User: The target is a bacterial AlpA family phage regulatory protein.

Target sequence: MLSNVLRPKYAIKMLGISRAKFFDMQNPNSPRFEPTFPKRIRLGANSVGYLEHEIMEWLKSRQEA

Starting antibody Fv: VH: QVQLVQSGAEVKKPGSSVKVSCKASGYTFKSHSIHWVRQAPGQGLEWMGIIPLNKGTAYYNQRFKGRVTITADESTSTAYMELSSLRSEDTAVYYCARGGRYDLYFDYWGQGTLVTVSS VL: DIVMTQTPLSLSVTPGQPASISCRSSQSLVHSNGLILLHWYLQKPGQSPQLLIYKNSNRASGVPDRFSGSGSGTDFTLKISRVEAEDVGVYYCMQGLQLPLTFGQGTKLEIK

Backbone model:
């Protein structure tokens, strides 16, 4: 089943965080790096996105199980 | 039921490389991560790296300075750890361990693989 | 790197008596989501490590309720209310907040 693909702006909005924090947590050299954060999907030469269901699952995992 | 079964013990000479396998069963391999941890004789635990299978990109403890390569083969549900330029100080038991999809703690461990580096 | 320091490094306990193991981190282990990312493992003699406590205070499946974890910030404690012979081994704390993941030095528990 295909999921909606979120552009970075929309993923950031859904997560409720700053743009700077969004990219910081994907930076392997940051102390705030999240190694299990959903994978970027190449949509074209200069275009990336994220699967909506993966962003939602990741967000849910941060709400304490 | 979850199992991680590792390849057998190895004896290696300094300067060579070793590749340890970790076959996972009893769960959806791609839904979790695999970590590698080593333990020198009589010593504590040292984390080597992680491969989150949802991404397929490994991340390493910089202490190993590029000597460690972690890979996975989804078709066989098997993770691998290769350590190059072996030294006697690399003599240790090497464990694979399962981490959560999003969490960084280990709920299941392999049986360990003893790698002995001696001339 | 976050340094994890355990005390004591060795502990000898009479069966039925309590035991307490301390773990201190060089920086707070509280994630921005409020979770405390401190975990405990037990390595029994000749065995692989096994998960004992995750996220500070949650017992792993099959772990007896005589084991408990507590603490916050940088100071954490594992308590065993009544030590049994099967509890012998080396106890490790581990932080899961940032890479590289790091362990304490271990605390060897023996029966007196």
């Amino acid at each position: 089943m295909l999921s909606n693909v979120l552009r970075p702006k929309y993923a950031i909005k859904m997560l409720g965080i700053s743009r700077a924090k969004f990219f910081d947590m994907q930076n392997p050299n940051s102390p705030r790096f999240e190694p299990t954060f959903p994978k970027r999907i190449r949509l074209g030469a200069n275009s990336v996105g994220y699967l909506e269901h993966e962003i939602m699952e990741w967000l849910k995992s941060r709400q304490e199980a | 039921q979850v199992q991680l079964v590792q390849s057998g013990a190895e004896v290696k000479k300094p300067g060579s490389s070793v590749k340890v396998s970790c076959k996972a069963s009893g769960y959806t391999f791609k839904s979790h991560s695999i970590h590698w941890v080593r333990q020198a004789p009589g010593q504590g635990l040292e984390w080597m790296g992680i491969i989150p299978l949802n991404k397929g990109t490994a991340y390493y403890n910089q202490r190993f300075k590029g000597r460690v390569t972690i890979t996975a083969d989804e078709s066989t549900s098997t993770a691998y750890m290769e350590l190059s330029s072996l030294r006697s100080e690399d003599t240790a038991v090497y464990y694979c361990a399962r981490g959560g999809r999003y969490d960084l703690y280990f709920d299941y461990w392999g049986q360990g693989t003893l790698v002995t580096v001696s001339s | 790197d976050i340094v994890m320091t355990q005390t004591p490094l060795s502990l000898s306990v009479t069966p039925g008596q309590p035991a307490s193991i301390s773990c201190r981190s060089s920086q707070s282990l509280v994630h921005s989501n409020g979770l405390i990312l401190l975990h405990w493992y037990l390595q029994k003699p000749g065995q692989s490590p096994q998960l004992l406590i995750y996220k500070n205070s949650n017992r792993a499946s099959g772990v007896p309720d005589r084991f408990s974890g507590s603490g916050s910030g940088t100071d954490f404690t594992l308590k065993i209310s009544r030590v049994e012979a099967e509890d012998v081994g080396v106890y490790y704390c581990m932080q899961g907040l940032q890479l590289p993941l790091t362990f304490g030095q271990g605390t060897k528990l023996e029966i007196k």

All structures and outcomes here are computed predictions, with no lab measurement behind them.

Numbering each chain sequentially, with HC for heavy and LC for light, what does LC N33G do?

Reply: It gives a predicted gain and becomes the baseline. In CDR-L1, LC N33 rests against target R62, whereas glycine only grazes target R62, Q63 and E64. LC H31 now meets target R62 and LC L35 reaches target Q63, although HC K55 and Y102 lose contact with target T36 and S61, respectively. Removing the side chain may let the loop settle closer.

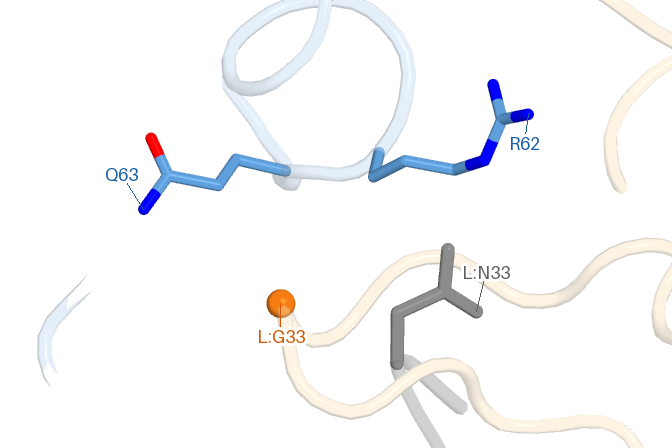
LC N33G near target R62 and Q63, with the old side chain gray, the new residue orange and the target blue. Throughout, dashed lines are the polar contacts of just the one model drawn; some don't hold up in repeat predictions, and the text doesn't count them.

User: What about HC R101S?

Reply: Predicted affinity decreases, so the baseline stays. This CDR-H3 arginine forms a salt bridge with target E54, while serine merely brushes target T36. Losing the charge pair probably outweighs the contact HC Y102 regains with target S61.

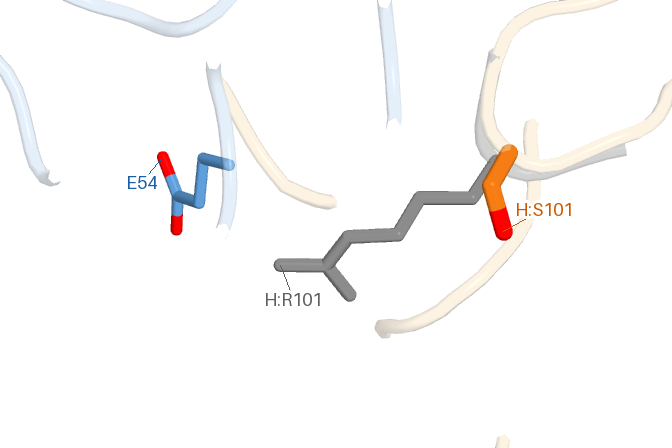
HC R101S beside target E54.

User: How does HC Y59Q fare?

Reply: It is strongly disfavored by the calculation. In CDR-H2, HC Y59 lies against target P28, F33 and P35, a nonpolar loop patch suited to an aromatic ring. Polar, flexible glutamine plausibly fits it poorly, but the variant cannot be placed reliably, leaving its contacts unknown.

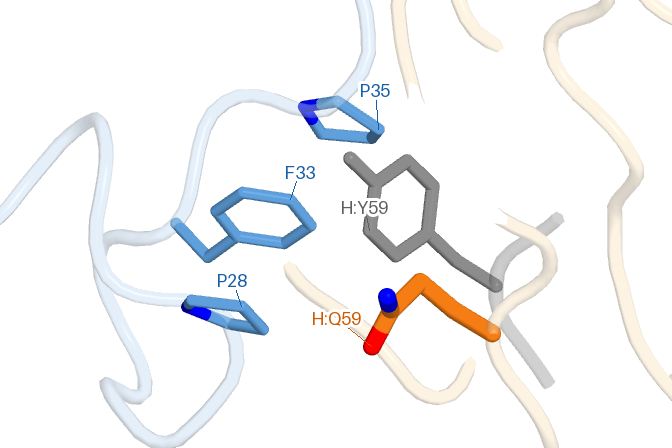
HC Y59Q with target P28, F33 and P35.

User: And HC Y59V + LC G34P?

Reply: The pair brings a large predicted loss, with no dependable binding geometry. Valine removes the ring facing target P28, F33 and P35. Proline restricts the CDR-L1 backbone where glycine skims target R62 and E64. Either could hurt, and this variant cannot separate them.

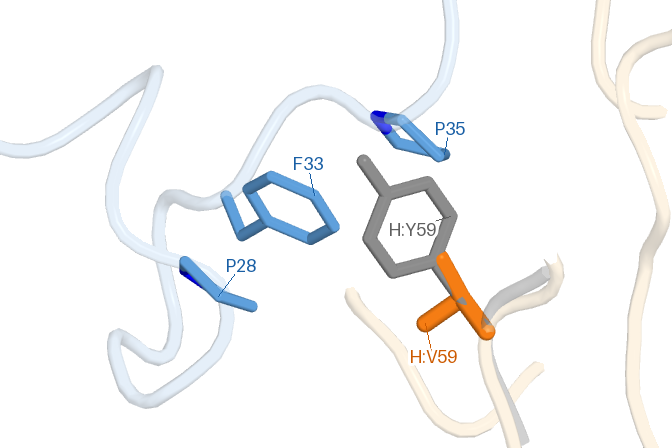
HC Y59V with target P28, F33 and P35.

User: What happens with LC H31T + LC L35G?

Reply: The modelled interface improves, and both substitutions enter the baseline. LC H31 hydrogen-bonds to target E34 and leans on R62; threonine instead bonds to that arginine's backbone. LC L35 lies along target R62, Q63 and E64; glycine replaces this packing with a backbone-to-backbone hydrogen bond to target R62. A salt bridge between HC D103 and target R62 disappears. Smaller residues may help CDR-L1 approach the target's main chain, though neither substitution can be credited alone.

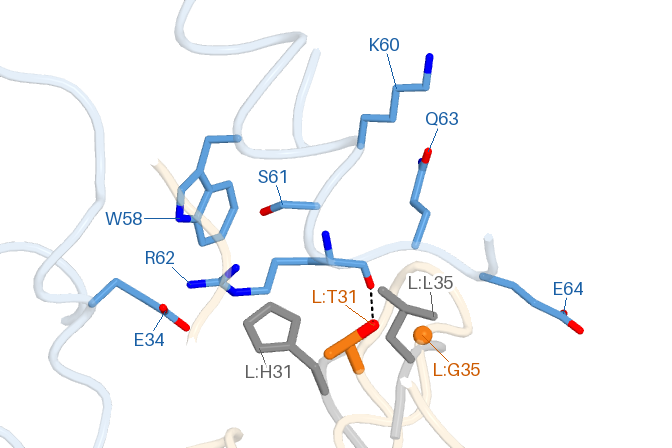
LC H31T + LC L35G amid target E34, W58 and K60 through E64.

User: What if LC G33N puts the asparagine back?

Reply: Predicted affinity is essentially unchanged, and the baseline keeps glycine. Asparagine sits against target L59 and Q63, replacing glycine's faint contacts with target R62 through E64. Glycine's earlier advantage therefore seems to depend on the surrounding loop.

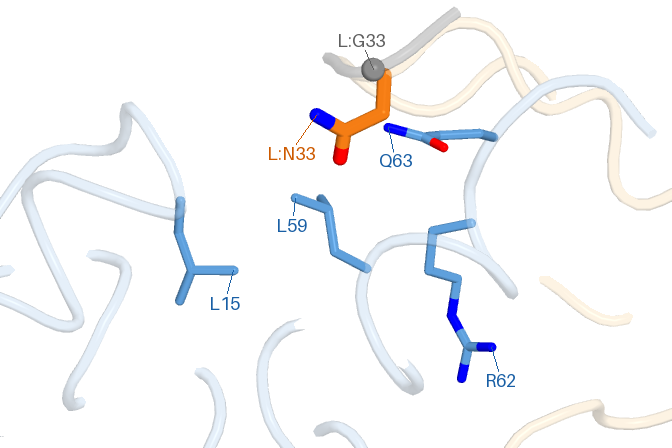
LC G33N near target L15, L59, R62 and Q63.

User: How about HC I50V + HC R101M?

Reply: The modelled interface deteriorates sharply. HC I50 in CDR-H2 lightly touches target P35 and T36, while valine makes no consistent contact. In this baseline HC R101 only grazes target T36, as does methionine. Nearby, HC Y102 loses its hydrogen bond to target E57 and gains a backbone one to target S61, and HC L104 meets target T36. The small direct changes do not explain so large a loss, and neither substitution is isolated.

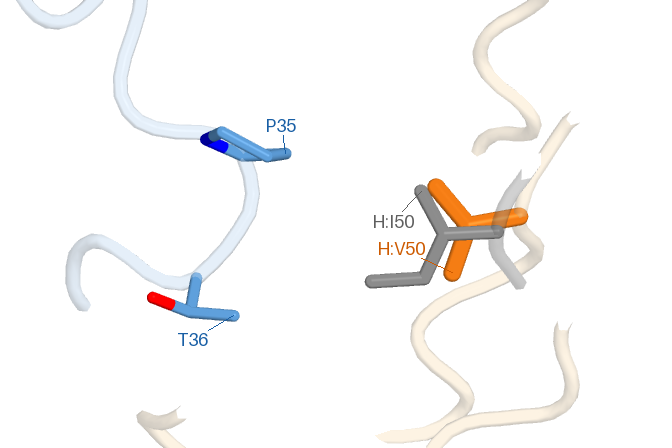
HC I50V beside target P35 and T36.

User: What does HC Y59M do?

Reply: Predicted affinity decreases greatly. Methionine still reaches target F33 and P35 but misses P28. HC K55 also loses its hydrogen bonds to the backbone of target P35 and F37, and HC N54 loses its backbone bond to target K39. The tyrosine may thus help position the rest of CDR-H2.

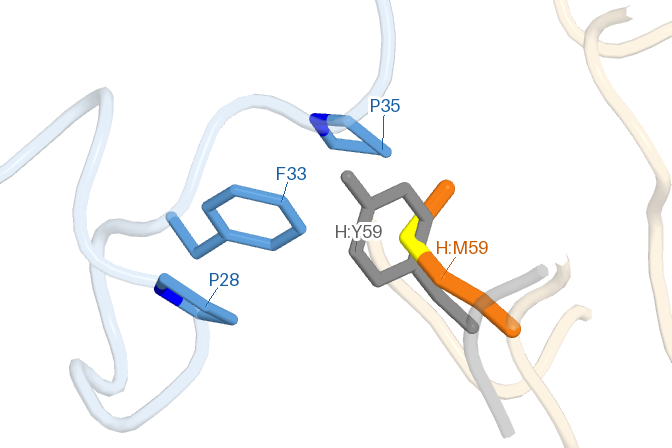
HC Y59M with target P28, F33 and P35.

User: And HC Y59L?

Reply: This is another large predicted loss. Leucine keeps no stable hold on the tyrosine's patch, and the same HC N54 and K55 hydrogen bonds vanish. As with methionine, HC L104 picks up target T36 without rescuing the variant. Hydrophobicity alone appears insufficient.

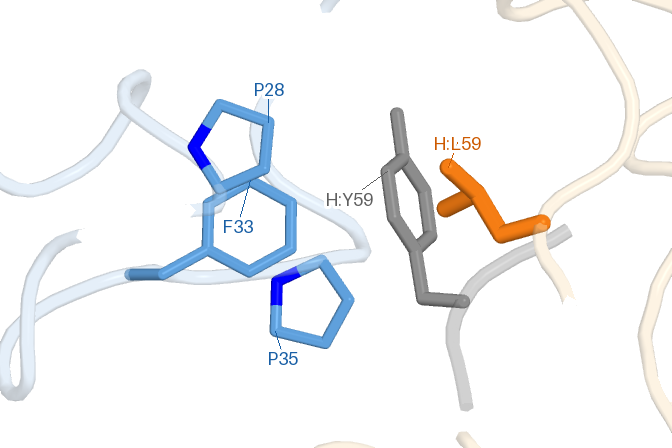
HC Y59L with target P28, F33 and P35.

User: What about HC Y59I?

Reply: The calculation strongly disfavors it and yields no trustworthy arrangement of the complex. Like glutamine, valine, methionine and leucine, isoleucine lacks the broad, flat ring that seems necessary to span target P28, F33 and P35. Tyrosine stays.

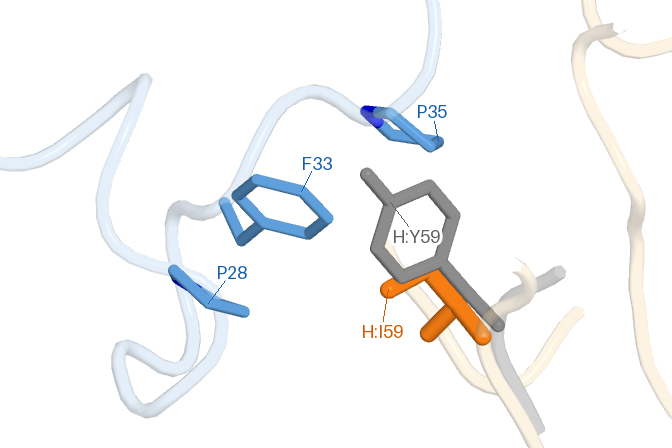
HC Y59I with target P28, F33 and P35.

User: How does LC G96D fare?

Reply: Predicted affinity increases, making this the baseline. Glycine at this CDR-L3 position has no persistent target contact, whereas aspartate forms a salt bridge and a backbone hydrogen bond with target R62. HC L104 now also presses against that arginine, while HC Y102 gives up its backbone bond to it. LC T31 shifts its hydrogen bond to the backbone of target Q63. Giving the positive arginine a negative partner probably drives the gain.

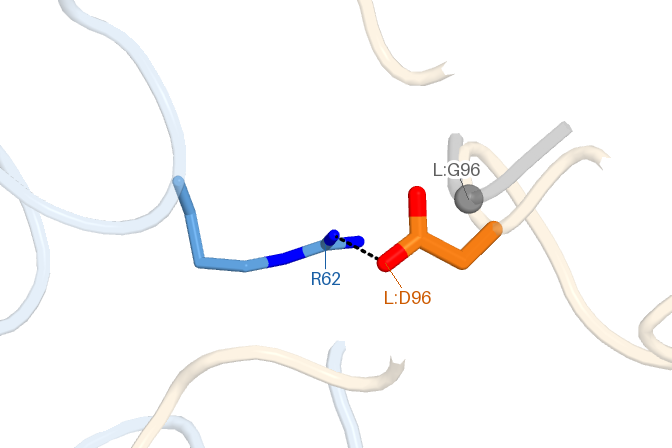
LC G96D beside target R62.

User: What follows from HC N54I?

Reply: The modelled interface holds about level, so asparagine remains. Its backbone hydrogen bond to target K39 gives way to a glancing contact from isoleucine, suggesting that this CDR-H2 bond is dispensable by itself.

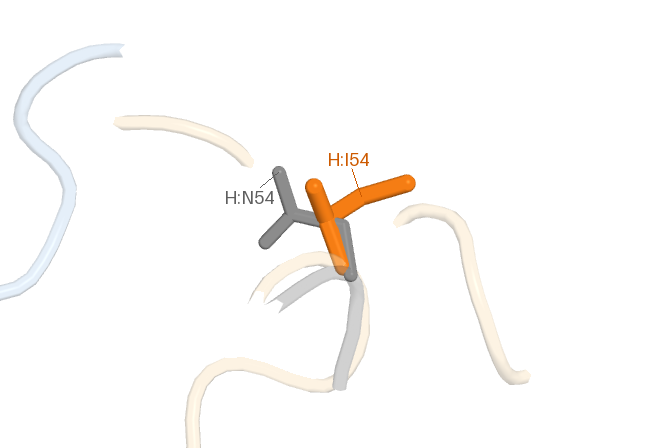
HC N54I, with no target residue near enough to be drawn.

User: And LC T31S + LC K55N?

Reply: Together they cause a large predicted loss. In the baseline, LC T31 nestles against target Q63 and bonds to its backbone, while LC K55 in CDR-L2 bonds to the backbone of target S61. Serine lacks threonine's methyl group, and asparagine lacks lysine's reach and charge. Either might matter, but the variant's placement is too uncertain to tell.

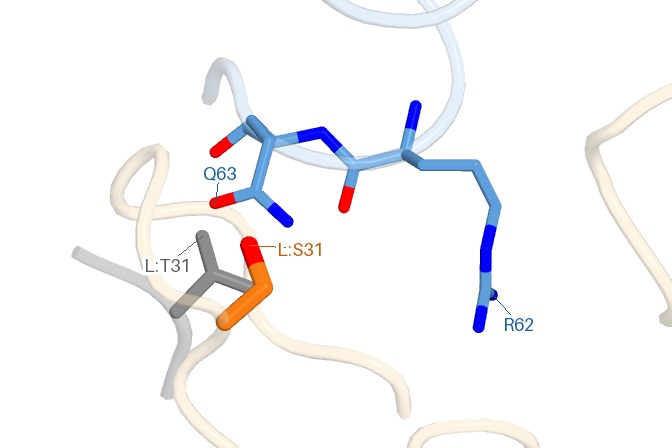
LC T31S near target R62 and Q63, with the variant overlaid on the baseline's pose.

User: What does HC Y102Q do?

Reply: It is disfavored by the calculation. This CDR-H3 tyrosine lies against target T36 and the helix residues E57, W58 and S61, hydrogen-bonding to E57. Glutamine retains the backbone bond to target T36 and packing against target E57 and W58, but loses the rest. HC R101 gains a salt bridge to target E57, apparently too little to replace the ring and hydroxyl.

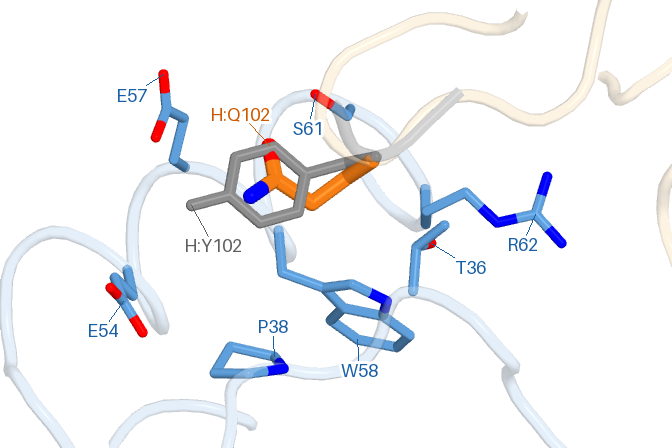
HC Y102Q among target T36, P38, E54, E57, W58, S61 and R62.

User: How about LC S32H?

Reply: There is no clear predicted gain or loss, and serine is kept. Its hydrogen bond to target Q63 is replaced by histidine's light contacts with target G16, K21 and Q63, and HC Y102 stops packing against target T36. That serine bond appears nonessential.

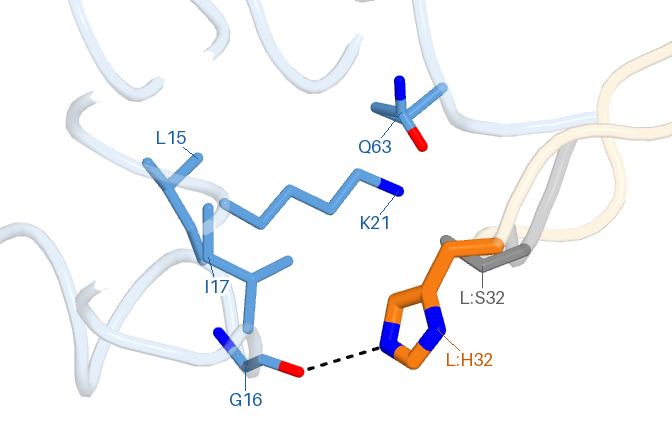
LC S32H near target L15, G16, I17, K21 and Q63.

User: Which design comes out best, and what does this target want from a binder?

Reply: The best carries LC H31T + LC N33G + LC L35G + LC G96D, a large predicted gain over the start, with a confidently modelled interface.

Its sequence: VH: QVQLVQSGAEVKKPGSSVKVSCKASGYTFKSHSIHWVRQAPGQGLEWMGIIPLNKGTAYYNQRFKGRVTITADESTSTAYMELSSLRSEDTAVYYCARGGRYDLYFDYWGQGTLVTVSS VL: DIVMTQTPLSLSVTPGQPASISCRSSQSLVTSGGGILLHWYLQKPGQSPQLLIYKNSNRASGVPDRFSGSGSGTDFTLKISRVEAEDVGVYYCMQDLQLPLTFGQGTKLEIK

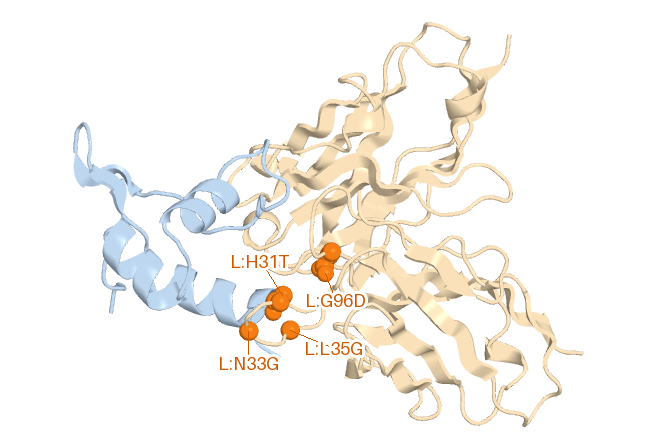
The whole final complex, with the target pale blue, the binder pale orange and side chains differing from the start as orange spheres.

The predictions favor two aromatic anchors: HC Y59 across target P28, F33 and P35, and HC Y102 against target T36 and the helix around E57. Nonpolar HC L104 and LC L99 add packing at target P35, while the long lysines HC K55 and LC K55 reach the target's backbone, though their individual contributions are not isolated. The predictions also favor an acidic LC D96 facing target R62, and a compact CDR-L1 whose T31 and G35 bond to the target's main chain.

They disfavor aliphatic or amide replacements for HC Y59, glutamine for HC Y102, serine for HC R101, and the pairs HC I50V + HC R101M and LC T31S + LC K55N. HC N54, LC S32 and, once its neighbors are smaller, LC G33 appear more tolerant.